User: How does a nanobody grip a mostly helical surface where greasy side chains lie among acids and amides? The target is a Trigger factor C-terminal domain-containing protein.

Target sequence: MNDNQHTQVNIQATMITKAQLSSVGINLPDDQAQALIQHVEDTVNERISEEIVDSLDDAQLAELVALQGDDVPAEQVEAWIRERVPEYDEIIEDNVTIVLGELVENSEAIQQQ

Starting nanobody: QVQLVESGGGLVQAGGSLRLSCAASGSISSATIMGWYRQAPGKQRELVAAILGSGFTEYGDFVKGRFTISRGNAKNTVYLQMNSLSVEDTAVYYCAALLLFFLPGNQEYWGQGTQVTVSS

Here is the predicted structure of the unmutated complex.
């Protein structure tokens, strides 16, 4: 496998597709769709990160800080989190759902102007 | 994008104190680790102190209660109060803002560094 583990570890980085945008009524040219997808993924990830931090106790946060300072590969950090946050997949799914729902609401408001 | 600007370094006598400041421009979340790292010539970079928006703090073992990290009211500024300085604290001190968890590729932001020199 020739993939860079830093670019393949987080499948959630591609959790929003052009097809998903289309399924909620958002149809944009490819370049505009890609920019929107990037913004949505950034928003989702910020929400996920805050929830994960809230799930960890002080000893776990100290370990996480140490990992970040050692240039540890991203997939190793993700594995570490999965071990300590059993609701990890639920946190991801819930936040994707929330942000997509907000996107639909904004899209409908724009269309009714 | 985050840009970090350090200030407050300089020359100080052993036993003295310094206060470092780091101002961040751009978006900072409660999940962003902000902190201070240091590197002396010929040594690896090491954690001095880190702080999260939640108030969680962590210190390098060598600090031993001598340094205190804090965050300003605007959350985009962090401070490092350094007391009881010794010659072994001589290093370049870097401010850093590290996203706690990724998104494709972790986002690390580093300042230019500020020199702290402790004379005996």
């Amino acid at each position: 496998m020739n993939d860079n583990q830093h670019t393949q570890v987080n499948i959630q980085a591609t959790m929003i597709t052009k097809a998903q945008l289309s399924s909620v009524g958002i149809n944009l040219p490819d370049d505009q769709a890609q920019a929107l997808i990037q913004h949505v993924e950034d928003t989702v990830n910020e929400r996920i990160s805050e929830e994960i931090v809230d799930s960890l106790d002080d000893a776990q946060l100290a370990e996480l800080v140490a990992l970040q300072g050692d240039d540890v590969p991203a997939e190793q950090v993700e594995a570490w989190i999965r071990e300590r946050v059993p609701e990890y997949d639920e946190i991801i799914e819930d936040n994707v759902t929330i942000v997509l729902g907000e996107l639909v609401e904004n899209s409908e408001a724009i269309q009714q102007q | 994008q985050v840009q970090l600007v350090e200030s407050g370094g300089g020359l100080v006598q052993a036993g003295g104190s310094l206060r470092l400041s780091c101002a961040a421009s751009g978006s900072i979340s409660s999940a962003t680790i902000m902190g201070w790292y240091r590197q002396a010539p010929g040594k690896q970079r090491e954690l001095v102190a880190a702080i999260l928006g939640s108030g969680f703090t962590e210190y390098g073992d060598f600090v031993k209660g001598r340094f205190t990290i804090s965050r300003g009211n605007a959350k985009n500024t962090v401070y490092l109060q350094m007391n009881s300085l010794s010659v072994e604290d001589t290093a370049v001190y870097y401010c850093a803002a590290l996203l706690l968890f990724f998104l494709p590729g972790n986002q690390e932001y580093w300042g230019q560094g500020t020199q702290v020199t402790v004379s005996s």

Model: It has to cover nonpolar surface without leaving buried polar groups unpaired. At the start, its CDR1 loop rests against target E46, S49 and E50, CDR2 lies along the helix bearing target L61 and V65, and CDR3 reaches target V53, L64 and Q68. Numbering runs sequentially along each chain, not by an antibody scheme. All structures and binding effects here are computed, not measured.

User: With that as the working design, what do F56A and F101N do?

Model: They are expected to reduce affinity. Binder F56 lies against target D58, L61 and A62, while F101 grazes target S49, V77 and Y88. Without the two rings, the nanobody has no reliable placement. Lost nonpolar contact is a plausible cause, but neither mutation can be singled out.

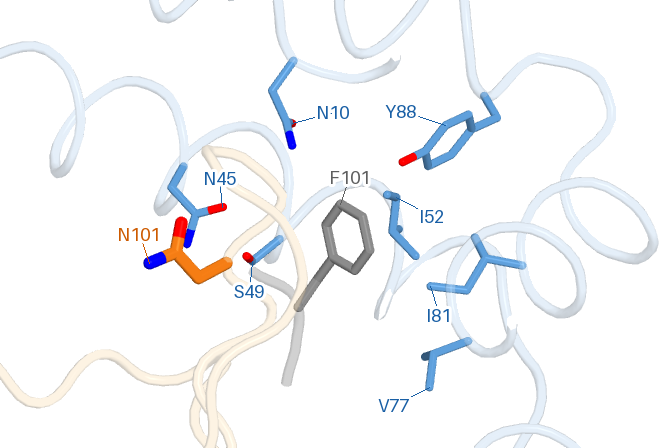
Binder F101N near target S49, V77 and Y88, with the old side chain gray, the new one orange and target residues blue. Throughout, dashed lines are the polar contacts of just the one model drawn; the discussion ignores those that don't recur across predictions.

User: What about F56W with L99H?

Model: The predicted effect is negative. Tryptophan enlarges the ring beside target L61 and A62, and histidine replaces a leucine with no consistent target contact. The resulting pose is uncertain, so contacts cannot explain the decline.

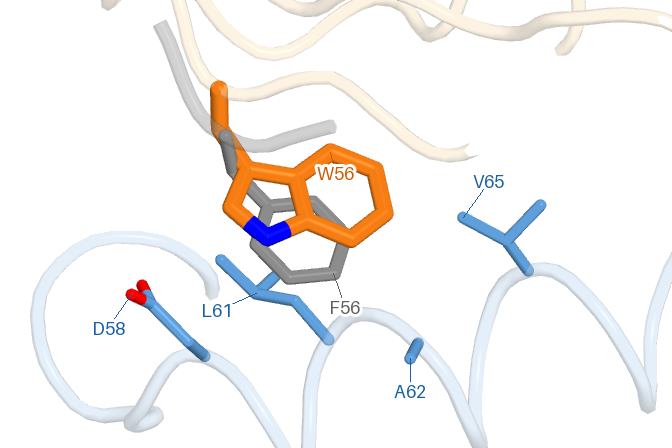
Binder F56W beside target D58, L61, A62 and V65.

User: And A31H with F102N?

Model: This pair is expected to hurt. Binder A31 sits against target S49 and E50, and binder F102 against target V9 and N10. Histidine might crowd the first site, and asparagine offers the second less nonpolar surface, but no dependable pose confirms either idea.

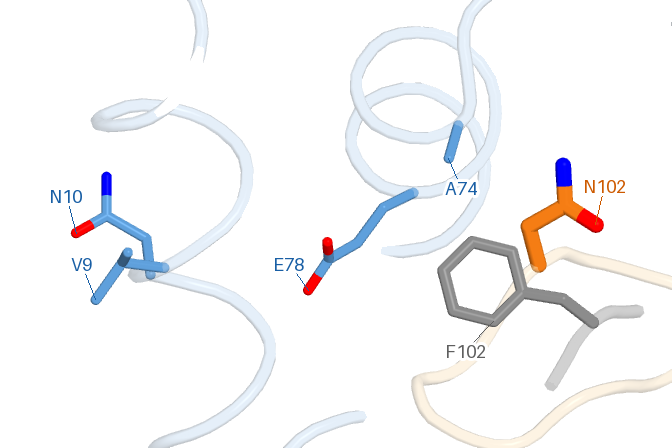
Binder F102N with target V9, N10, A74 and E78.

User: What is the effect of E58M and L100Y?

Model: The modelled interface deteriorates. In the working design, binder E58 touches target A62, and binder L100 lies against target V53 and L64. Tyrosine's larger ring and hydroxyl may fit that nonpolar spot poorly, but the new design cannot be placed reliably, and either mutation could be the cause.

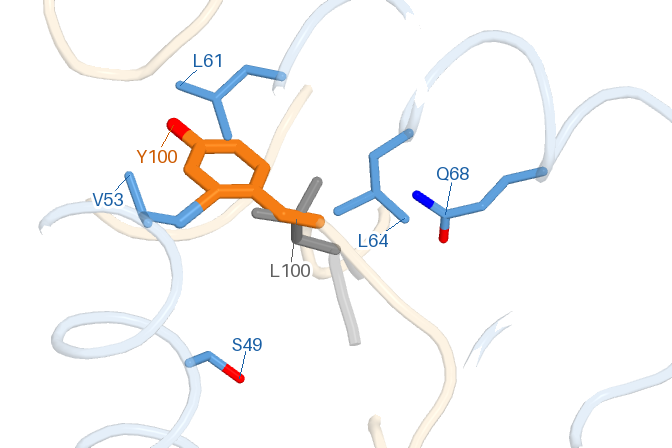
Binder L100Y near target V53, L61, L64 and Q68.

User: How do F102H and G105N fare?

Model: Predicted affinity stays about the same. The pose shifts, and binder H102 leaves target V9 and N10 to hydrogen-bond with target N45. The backbone of binder F101 gains a bond to target S49, while binder position 105 still has no lasting contact. Gains and losses seem to cancel, and the working design stands.

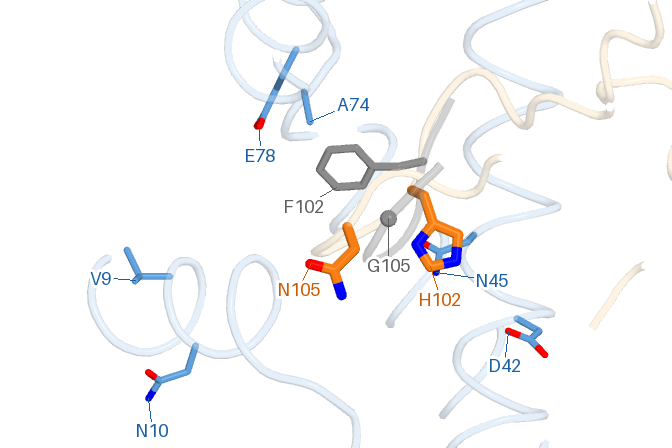
Binder F102H and G105N with target V9, N10, D42 and N45.

User: What does F102A do alone?

Model: The predicted effect is neutral, so it is not kept. Alanine gives up target V9 and N10 and only brushes N45, but binder F101 settles against target I48, I52 and I92. The ring at 102 appears dispensable here, perhaps because its neighbour compensates.

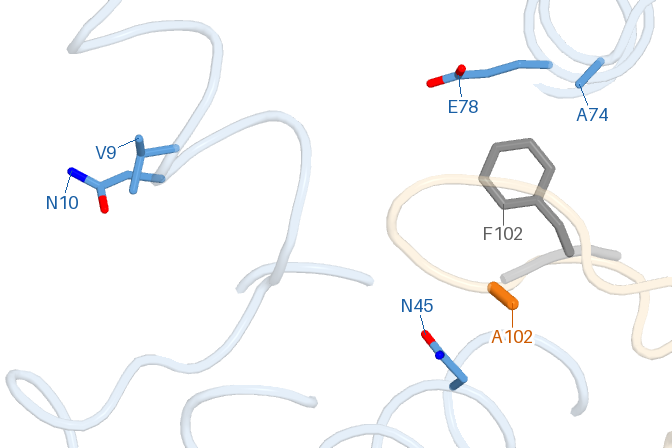
Binder F102A with target V9, N10 and N45.

User: What happens with F101R and F102Y?

Model: The modelled interface improves greatly, and this becomes the working design. Binder R101 rests on target N45, where phenylalanine made only glancing contacts elsewhere. Binder Y102 trades target V9 and N10 for the hydrophobic I48 and I92. The backbones of binder Y102 and L103 both hydrogen-bond to target N45, and that of binder A97 to target Q68, although binder I33 and F56 lose some packing. Amide side chains pair well with backbone groups, so the pair may work by reseating CDR3.

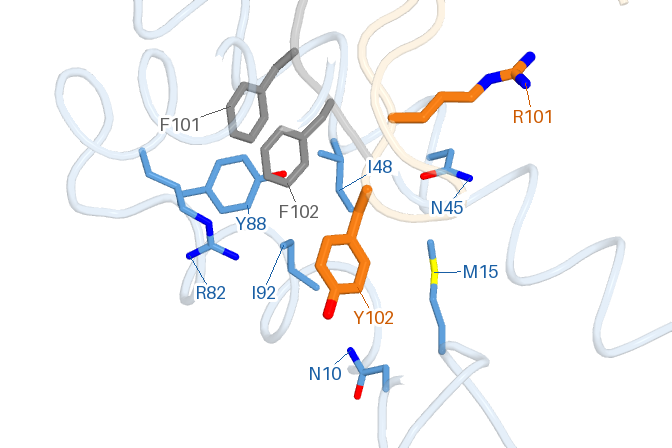
Binder F102Y and F101R near target N45, I48 and I92, with the old binder laid onto the new pose.

User: From there, what about Y102N and E108L?

Model: They are expected to reduce affinity sharply. Binder E108 touches target Q68 and lies near the acidic D71, so leucine could ease a repulsion. However, the design also loses the ring that meets target I48 and I92, and no trustworthy pose emerges to separate these effects.

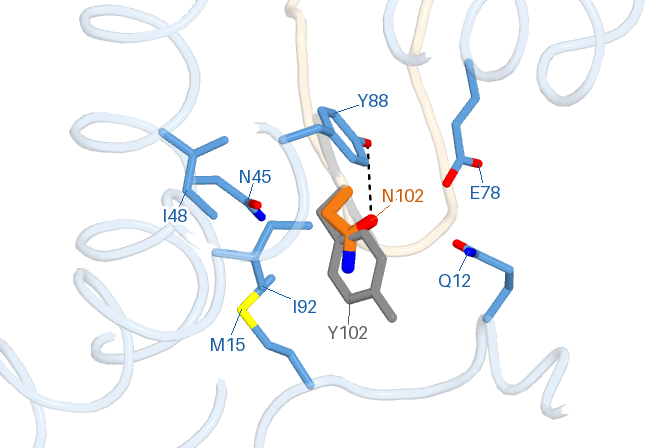
Binder Y102N with target N45, I48, Y88 and I92.

User: And Y102L by itself?

Model: The modelled interface deteriorates. Leucine still meets target I48 but not I92. The binder backbone loses its bonds from 102 and 103 to target N45, and from 97 to target Q68. Binder I33 and F56 regain contact with target V65 and A62, apparently too little to compensate. Hydrophobicity alone at 102 does not seem to hold the loop in place.

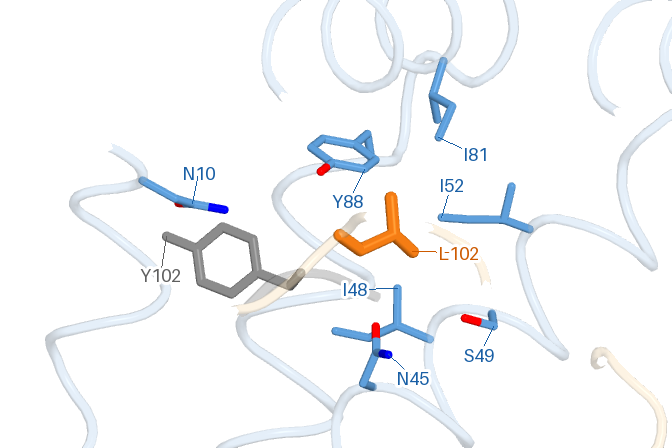
Binder Y102L near target N45, I48 and Y88.

User: What do Y102A and P104G do together?

Model: They are expected to enhance affinity, and both are carried forward. Binder A102 keeps the backbone bond to target N45 and the contacts with I48 and I92. Proline had no steady partner, whereas G104 bonds backbone to backbone with target T14. Binder R101 also gains a salt bridge to target D42, L103 reaches target I16, and A31 meets target V53. Glycine adds flexibility and a backbone NH, which may let the loop fit closer, though neither mutation is isolated here.

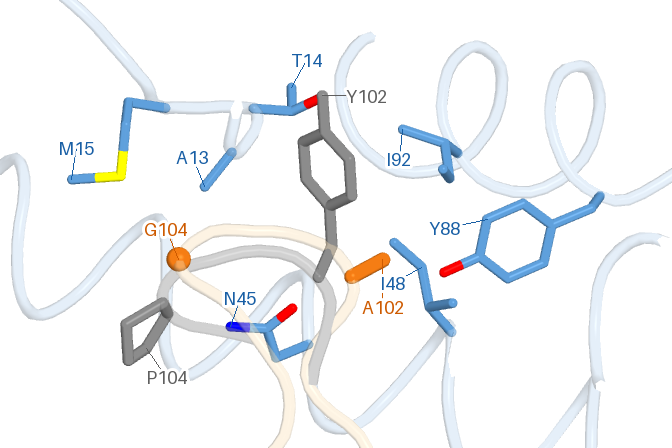
Binder Y102A and P104G with target T14, N45, I48 and I92.

User: How about R101S?

Model: The predicted effect is strongly negative. Serine hydrogen-bonds to target N45, but the salt bridge to target D42 disappears, as do the backbone bonds from binder G104 to target T14 and binder A97 to target Q68. Some packing is gained elsewhere, yet arginine's reach and positive charge appear to matter more on this acidic helix.

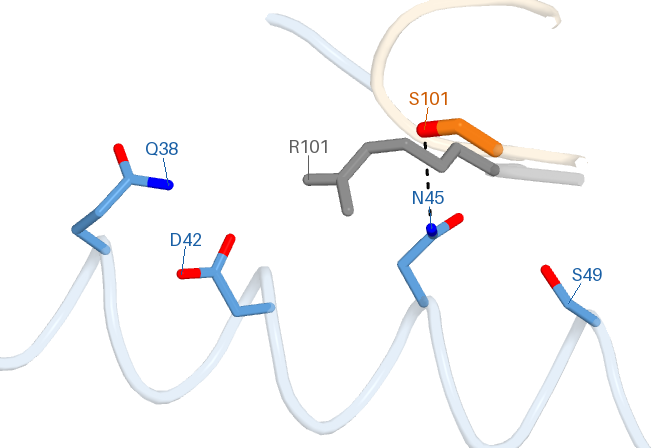
Binder R101S beside target Q38, D42, N45 and S49.

User: What does L52I do in CDR2?

Model: It is expected to help, and it joins the working design. Isoleucine keeps leucine's contacts with target V53 and L61 and adds V65, so its earlier branching may suit this nonpolar patch. Target Q68 also changes partners, gaining hydrogen bonds with binder Y37 and the I33 backbone and contact with A96, while losing binder A97 and E108. That rearrangement may contribute too.

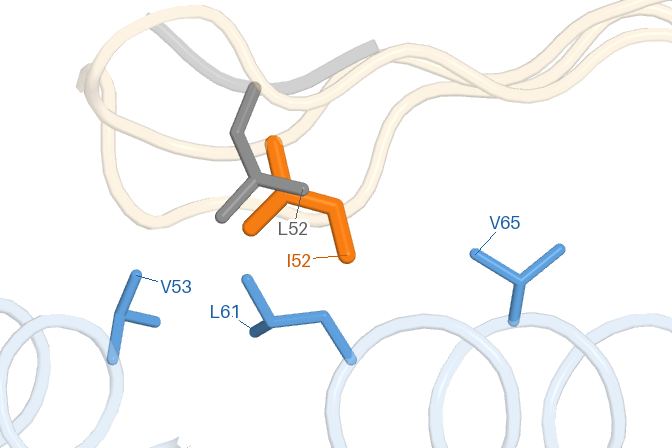
Binder L52I among target V53, L61 and V65.

User: What about E58M with L103S?

Model: The modelled interface deteriorates badly. Binder M58 keeps target A62 and adds V65. But where binder L103 nestles among target T14, I16, E41, V44 and N45, serine merely skims M15 and E41, and binder A102 slips off target I48 and Y88. Losing the leucine is the likelier cause, although the pairing leaves that unproven.

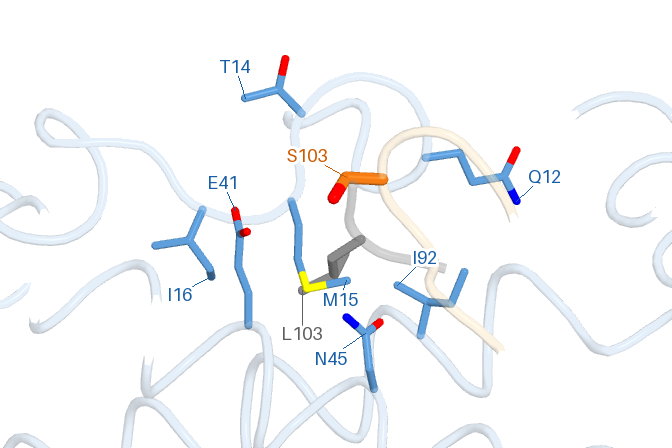
Binder L103S with target T14, M15, I16, E41 and N45.

User: And G105H with N106H?

Model: Expected affinity is essentially unchanged, so neither is adopted. Binder G105 hardly reaches target Q12, while H105 bonds to the target A13 backbone. Binder H106 stays against target A74 and V77, exchanging a hydrogen bond to the A74 backbone for one to E78. Meanwhile binder A102 and L103 lose some hydrophobic contacts, which may offset the polar gains.

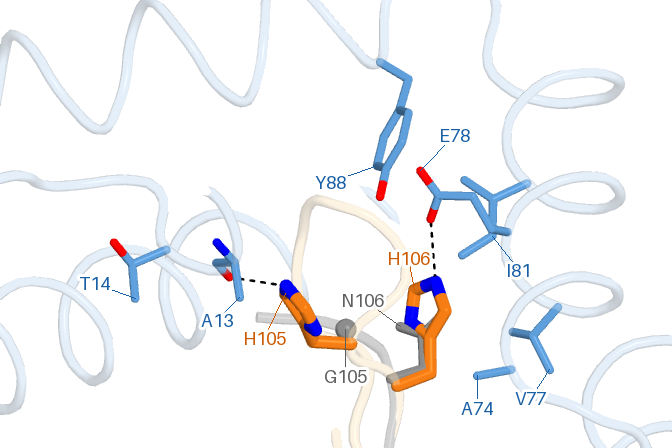
Binder N106H and G105H near target A13, A74, V77 and E78.

User: How do L98V and L100W fare?

Model: They are expected to hurt considerably. Binder position 98 touches target Q68 either way. Binder L100 lightly contacts a largely nonpolar patch, whereas tryptophan presses against target S49, I52, V77, I81 and Y88 and gains a backbone bond to S49. Yet binder I33 and Y37 lose their hydrogen bonds to target Q68, and Y37 another to the target V65 backbone. The bulky ring may gain its contacts at that network's expense.

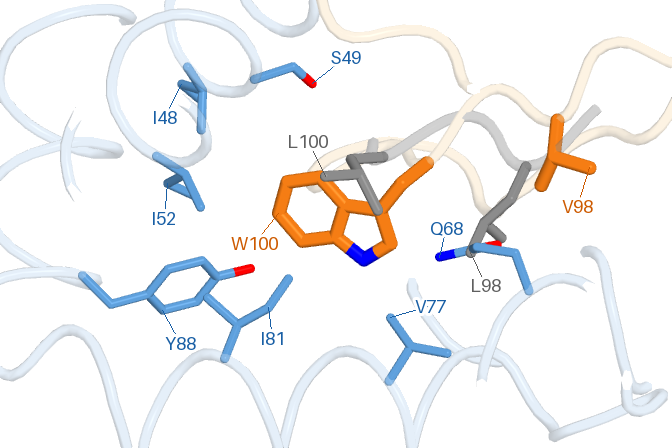
Binder L100W and L98V with target S49, I52, Q68, V77, I81 and Y88.

User: What happens with G53L and L100S?

Model: The predicted effect is large and negative, with no convincing bound arrangement. Binder G53 just reaches target V53, so leucine may crowd that spot. Serine at 100 puts a small polar group where leucine faced target I52, L64 and V77. Either could be responsible.

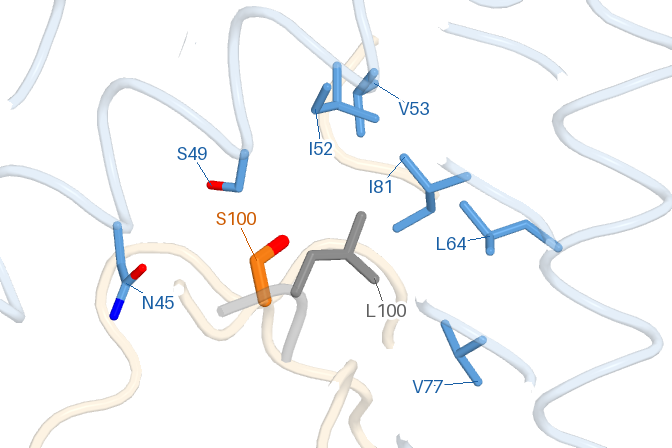
Binder L100S near target I52, V53, L64 and V77, with the variant laid onto the earlier design's pose.

User: And F56N with L100D?

Model: These are expected to reduce affinity substantially, and the pose cannot be assigned with confidence. Asparagine removes the ring covering target L61 and A62, while aspartate brings a charge toward nonpolar surface on an acidic target. Both are chemically plausible penalties, but their shares are unknown.

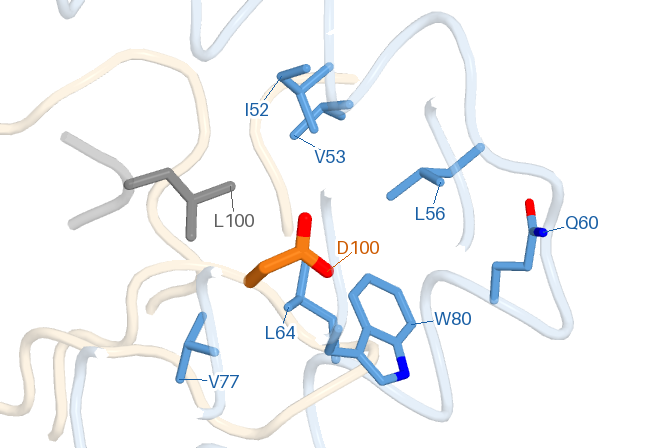
Binder L100D near target I52, V53, L64 and V77, with the variant laid onto the earlier design's pose.

User: Which design ranks highest overall?

Model: The one carrying L52I, F101R, F102A and P104G. Its interface is modelled with confidence, and it is predicted to bind far better than the start.

Final nanobody: QVQLVESGGGLVQAGGSLRLSCAASGSISSATIMGWYRQAPGKQRELVAAIIGSGFTEYGDFVKGRFTISRGNAKNTVYLQMNSLSVEDTAVYYCAALLLRALGGNQEYWGQGTQVTVSS

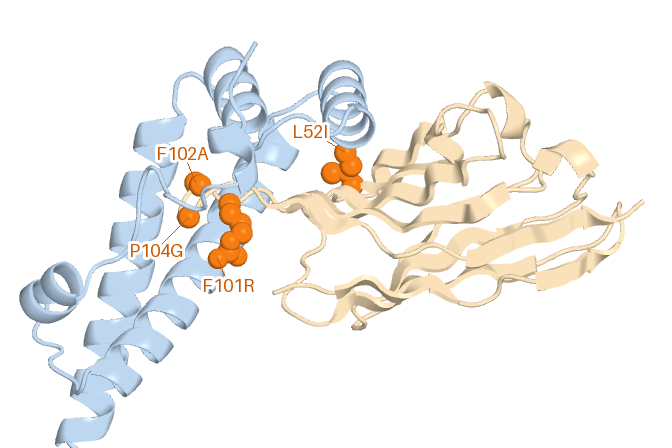
The whole final complex, with the target pale blue, the binder pale orange and side chains that differ from the start as orange spheres.

User: What does this target want from a binder?

Model: The predictions favor a CDR3 whose backbone bonds to target N45 and T14. That goes with arginine at binder 101 for target D42, leucine at 103 for the patch around target I16 and V44, and alanine at 102 paired with glycine at 104. In CDR2, they favor isoleucine at 52 against target V53, L61 and V65, with binder F56 retained nearby. Binder Y37 and the I33 and A96 backbones supply hydrogen bonds to target Q68.

They disfavor serine at 101 and leucine in place of tyrosine at 102. Designs that replace binder F56 or L103, or make L100 aromatic or polar, also fare worse, though always alongside a second mutation. Extra contacts bring little predicted benefit when they disturb the hydrogen bonds around target N45 and Q68.